# Side-chain replacements in a minibinder for a Christiangramia DUF4168 domain-containing protein

Target sequence: MKNVVSSLLLILAMGIMPGNAQNTQMPQQQKVEVNDAELAKFAEAFQKMRLANQEAQQKMMQIIQEKGMELQRFNEVHQAQQNPDSDVKMTADEKEKYKEIVAEFQALQPSFQKRMEDIISESGLTVDRYQELAMALRSDQELQQRLKDILQK

Starting binder, 91 residues: SKVKELLESLVKWIEFNEDFLVIEPILAPDDGKEKIKKIQKDFASKAEKSLEEALEKMEDDDDDSEEIINKAYLFLFYNFFRNLFNFINNQ

The site on the DUF4168 domain-containing protein was helical and largely hydrophobic. The binder's first helix lay along target Phe46, Met116, Ile120 and Leu137, with Arg50 and Arg138 offering charged partners. Its third helix faced target Met60, Asn75, Phe105 and Phe112.

All structures and binding effects here were computational predictions, with no experimental measurement behind them. Each round was compared with the parent sequence, the best design up to that point.

## Round 1: position 81

The binder received glutamine in place of Phe81, whose ring had rested against target Asn53, Ala56, Gln57, Met60 and Phe112. The variant came out behind in the prediction and was dropped. No reliable binding arrangement emerged, probably because a polar amide could not supply the ring's broad nonpolar surface.

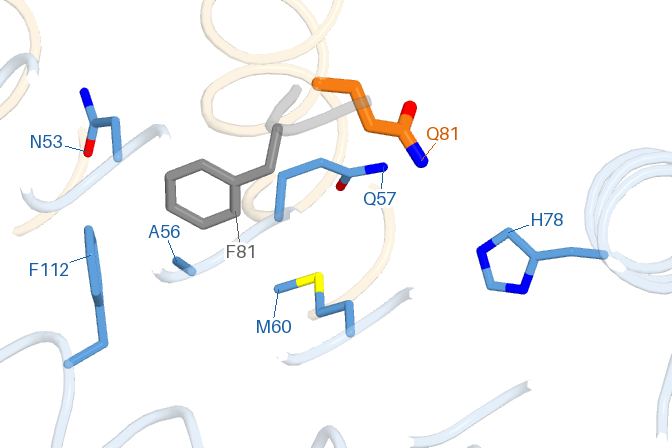
Glutamine (orange) in place of binder Phe81 (gray), overlaid on the parent's pose near target Asn53, Gln57, Met60 and Phe112 (blue). Here and below, any dashes link polar atoms that lie close in one sampled model; the description keeps to bonds found in a majority of the models.

## Round 2: position 16

Leucine went in place of binder Phe16, which had touched target Met116 and Ile120. This replacement was predicted to be deleterious and was not kept. The binder's placement became uncertain, suggesting that hydrophobicity alone was insufficient and that the patch needed the ring's size or shape.

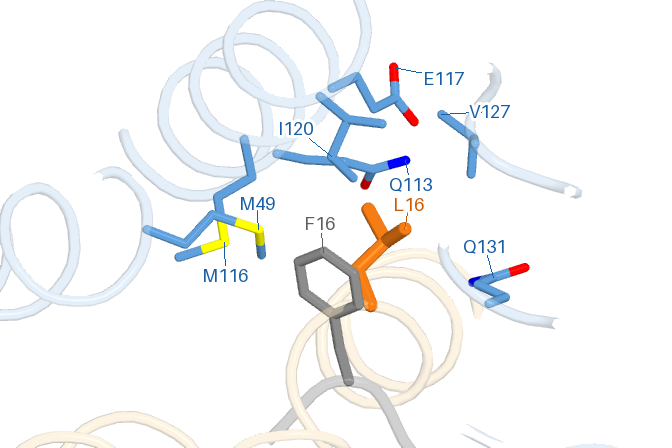
Leucine in place of binder Phe16, near target Met116, Ile120 and Val127.

## Round 3: position 82

This round put tyrosine in place of binder Arg82, which had contacted target Asn75 and formed a backbone hydrogen bond with Gln57. The variant came out ahead in the prediction and became the parent sequence.

Tyr82 lay against target Leu71 and Asn75 and hydrogen-bonded to the latter; elsewhere, binder Leu55 reached target Leu8. Tyrosine plausibly suited this mixed surface by offering both a nonpolar ring and a polar group.

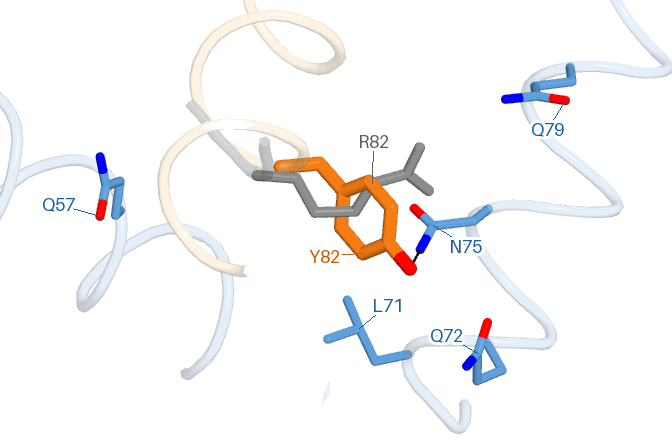
Tyrosine in place of binder Arg82, with target Gln57, Leu71 and Asn75.

## Round 4: position 78

Phenylalanine was tried in place of binder Tyr78, which sat among target Met60, Ile64, Phe74, His78 and Phe105 and hydrogen-bonded to Asn75. The prediction put the variant far behind, and Tyr78 stayed. The complex could not be modelled with confidence. Since only a hydroxyl had been removed, the bond to Asn75 was probably an important anchor.

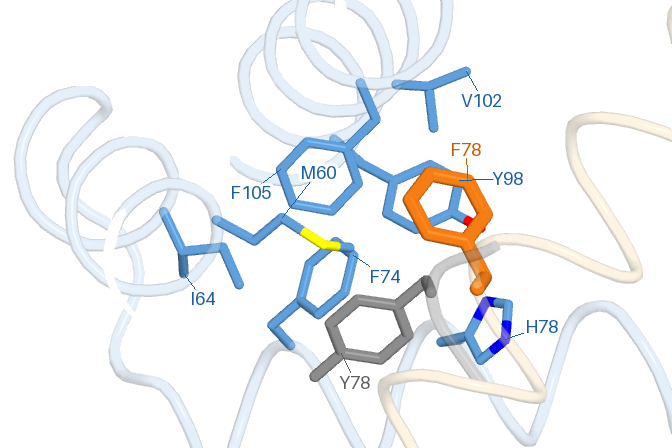
Phenylalanine in place of binder Tyr78, among target Met60, Ile64, Phe74, His78 and Phe105.

## Round 5: position 15

The binder took lysine in place of Glu15, a hydrogen-bond partner of target Gln131. Predicted to be strongly deleterious, the replacement was discarded. No dependable pose was found. Losing the bond or reversing the charge may have mattered in this particular parent, but no modelled contacts were available to confirm either.

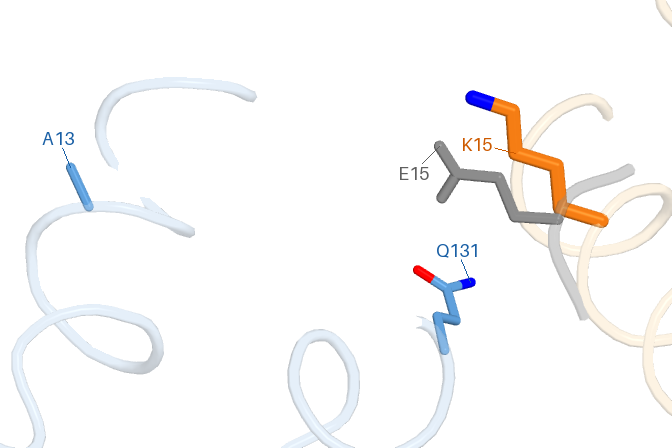
Lysine in place of binder Glu15, near target Ala13 and Gln131.

## Round 6: position 13

Phenylalanine was introduced in place of binder Trp13, which had leaned on target Phe112. The replacement was predicted to be beneficial and joined Tyr82 in the parent sequence.

The smaller ring still met target Phe112. Binder Val11 and Lys12 gained contacts with target Leu9 and Gln113, respectively, while binder Leu55 lost target Leu8 and binder Tyr78 lost target Ile64. Reduced bulk may have let the first helix settle differently.

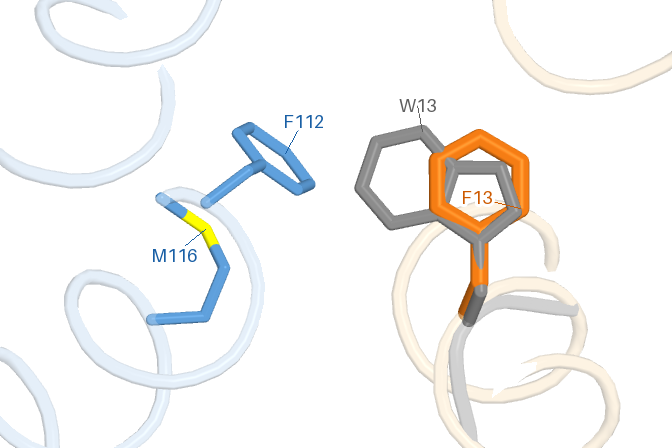
Phenylalanine in place of binder Trp13, beside target Phe112 and Met116.

## Round 7: positions 77 and 82

The binder received tryptophan in place of Phe77 and isoleucine in place of Tyr82. Phe77 had touched target Met60, Leu108, Gln109 and Phe112, while Tyr82 had engaged Leu71 and Asn75. Together they came out far behind in the prediction, and neither was retained.

Trp77 kept only target Met60 and Phe112, and Ile82 met Met61, giving up Leu71 and the Asn75 hydrogen bond. Binder Phe13 also left target Phe112. An oversized ring, the missing bond or both could have been responsible.

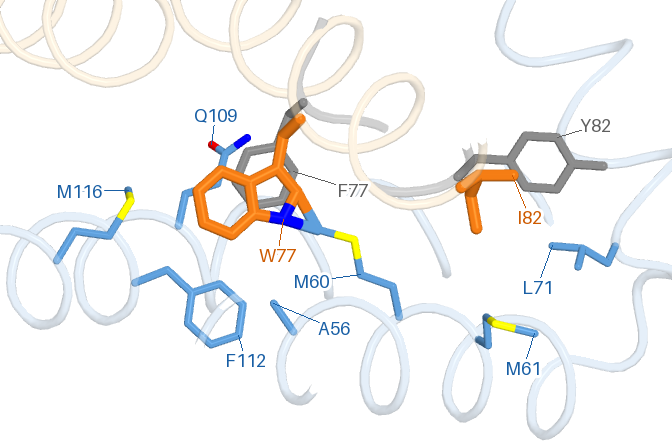
Tryptophan in place of binder Phe77 and isoleucine in place of Tyr82, near target Met60, Met61, Leu71 and Phe112.

## Round 8: position 15

Aspartate stood in place of binder Glu15, which in this parent only grazed target Leu9 and Gln131. The predicted effect was neutral, so glutamate remained. Aspartate brushed the same residues, and shortening such a loosely engaged side chain apparently cost little.

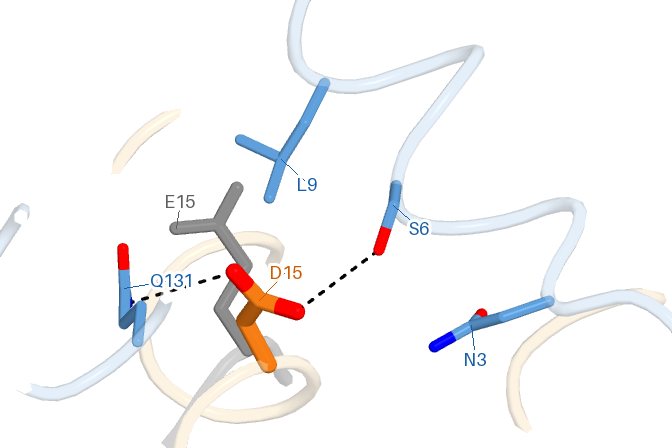
Aspartate in place of binder Glu15, near target Leu9 and Gln131.

## Round 9: position 51

In the binder's second helix, glutamine went in place of Leu51, then in contact with target Leu9. The variant fell far behind in the prediction and was set aside. Its position on the target was unresolved. A polar group may have spoiled the leucine pairing or disturbed packing between the binder's own helices.

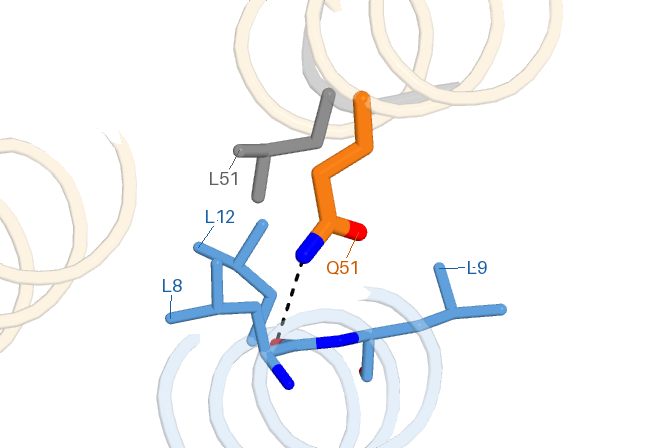
Glutamine in place of binder Leu51, near target Leu8, Leu9 and Leu12.

## Round 10: positions 27 and 48

This variant carried tyrosine in place of binder Leu27 and arginine in place of Glu48. Leu27 had nestled against target Phe46, Lys148 and Leu151, and Glu48 against Val4 and Val5. The pair was predicted to be strongly deleterious, leaving the parent sequence unchanged. No trustworthy complex resulted. Crowding at position 27 and charge reversal at 48 were both plausible causes and could not be separated.

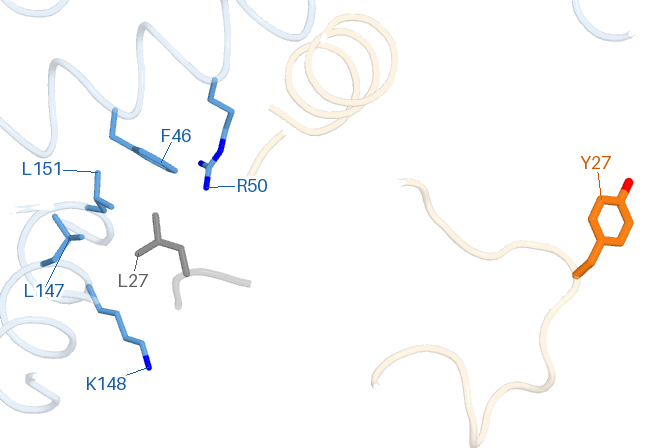
Tyrosine in place of binder Leu27, overlaid on the parent's pose near target Phe46, Lys148 and Leu151.

## Round 11: position 88

Leucine was tried in place of binder Ile88, which had marginal contact with target Gln54 and Gln57. The variant came out level in the prediction and was not adopted. Leu88 skimmed only Gln57, and binder Val11 lost target Leu9. Side-chain branching seemed unimportant at this edge of the interface.

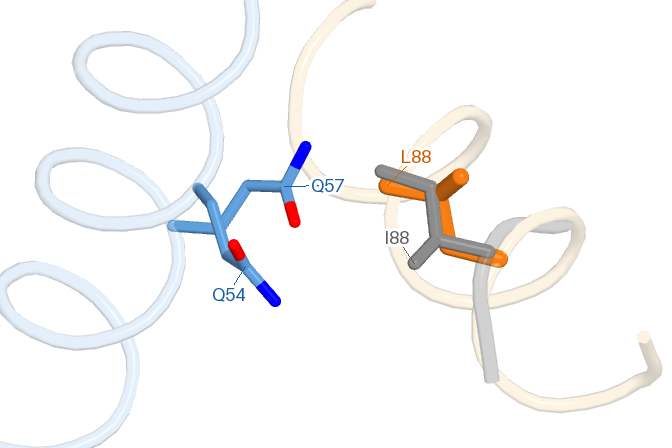
Leucine in place of binder Ile88, near target Gln54 and Gln57.

## Round 12: position 73

The binder was given leucine in place of Tyr73, which had rested on target Gln109. The prediction placed it behind the parent sequence, so tyrosine stayed.

Leu73 still touched Gln109, but binder Val11, Leu27 and Leu55 lost target Leu9, Lys148 and Leu12, respectively. The local contact did not explain the result, though these distant losses hinted at a shift of the whole binder.

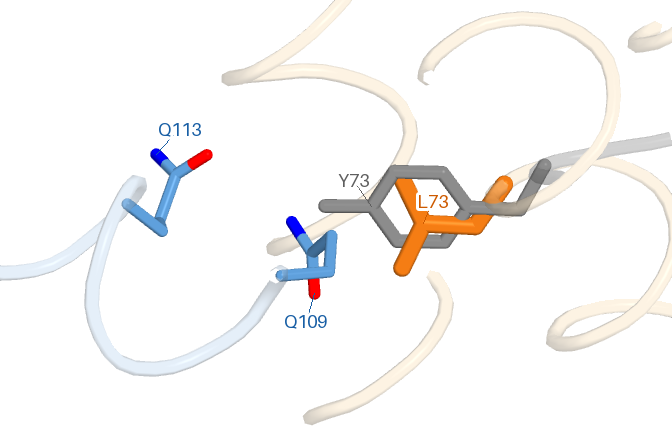
Leucine in place of binder Tyr73, beside target Gln109 and Gln113.

## Round 13: position 4

Arginine went in place of binder Lys4, which had no consistent partner on the target. This was predicted to be neutral and was not carried forward. Arg4 was equally unengaged, although binder Tyr78 regained target Ile64. Preserving the charge outside the interface presumably changed little.

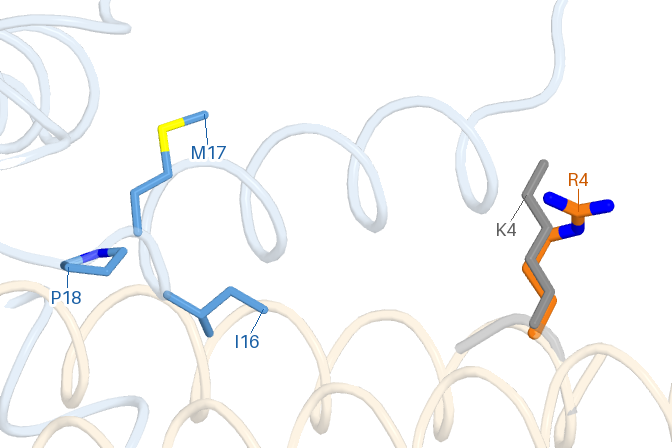
Arginine in place of binder Lys4, with target Ile16, Met17 and Pro18.

## Round 14: positions 9 and 17

The binder received arginine in place of Ser9 and methionine in place of Asn17. Ser9 had hydrogen-bonded to target Gln113, and Asn17 had only brushed Asn53 and Phe112. The variant came out far ahead in the prediction, and both replacements entered the parent sequence.

Met17 settled against target Phe112 and Met116, while Arg9 made only glancing contact with Gln113. Binder Leu27 gained target Arg50 and binder Phe85 gained target Leu71, though binder Lys12 lost a salt bridge to target Glu117. A flexible nonpolar side chain plausibly suited the Phe112 patch better than an amide, but neither replacement was tested alone.

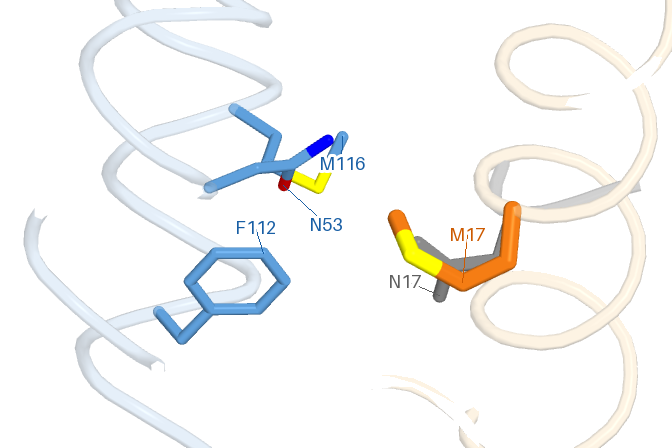
Methionine in place of binder Asn17, near target Asn53, Phe112 and Met116.

## Round 15: position 20

Tyrosine was introduced in place of binder Phe20, which lay against target Phe46 and Arg50. The prediction showed no appreciable change, and phenylalanine remained. Tyr20 kept both partners and added Asn53, while binder Val11 lost target Leu8. There appeared to be room for a hydroxyl, but no reward for it.

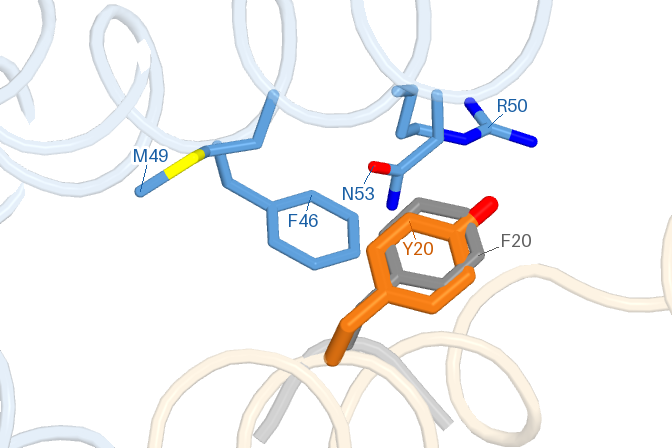
Tyrosine in place of binder Phe20, with target Phe46, Arg50 and Asn53.

## Round 16: position 15

Lysine was tried again in place of binder Glu15, which in this parent hydrogen-bonded to target Gln131. The replacement was predicted to be neutral and was not kept.

Lys15 met target Ile11, binder Lys12 recovered its salt bridge with target Glu117, and binder Met17 lost target Met116. The contrast with round 5 suggested that Phe13, Arg9 and Met17, acquired since then, had left the binder less dependent on Glu15.

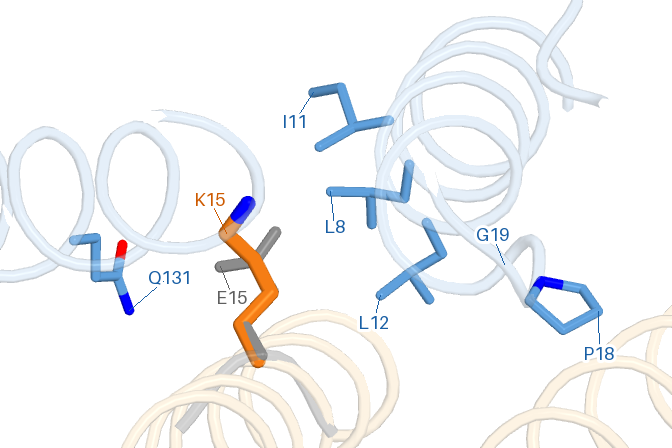
Lysine in place of binder Glu15, near target Ile11 and Gln131.

## The best design and what the predictions favored

The best design came from round 14, with arginine in place of Ser9, phenylalanine in place of Trp13, methionine in place of Asn17 and tyrosine in place of Arg82. It came out far ahead of the starting binder in the prediction, with a confidently modelled interface.

Final sequence: SKVKELLERLVKFIEFMEDFLVIEPILAPDDGKEKIKKIQKDFASKAEKSLEEALEKMEDDDDDSEEIINKAYLFLFYNFFYNLFNFINNQ

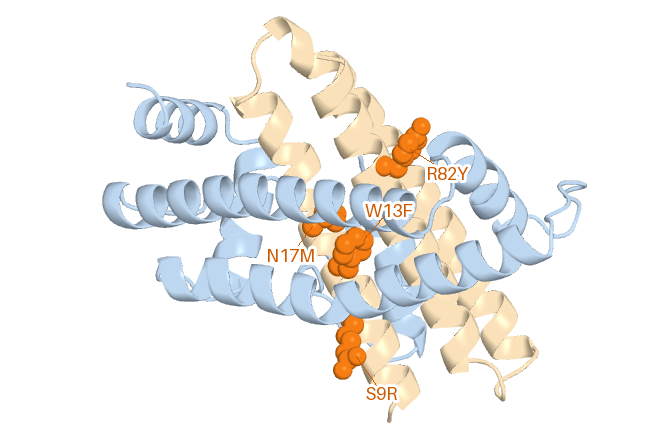
The final complex, with the target pale blue, the binder pale orange and side chains that differ from the start as orange spheres.

On the binder's third helix, the predictions favored aromatic rings: phenylalanines at 77 and 81 against target Met60 and Phe112, tyrosines at 78 and 82 hydrogen-bonding to target Asn75, and tyrosine at 73 beside target Gln109.

On the first helix, they favored phenylalanine at 16 against target Met116 and Ile120, phenylalanine over tryptophan at 13, and methionine at 17 in combination with Arg9. Either phenylalanine or tyrosine served at 20. Binder Ile23 and Leu27 covered target Phe46, and binder Asp19 and Glu24 paired with target Arg138 and Arg50, though none of these was varied alone.

The replacements to avoid, on these predictions, were glutamine at 51 or 81, leucine at 16 or 73, and removal of the Tyr78 hydroxyl, along with the pairs Trp77 with Ile82 and Tyr27 with Arg48. Conservative changes at 4 and 88 made little predicted difference, and tolerance of lysine at 15 depended on the rest of the binder.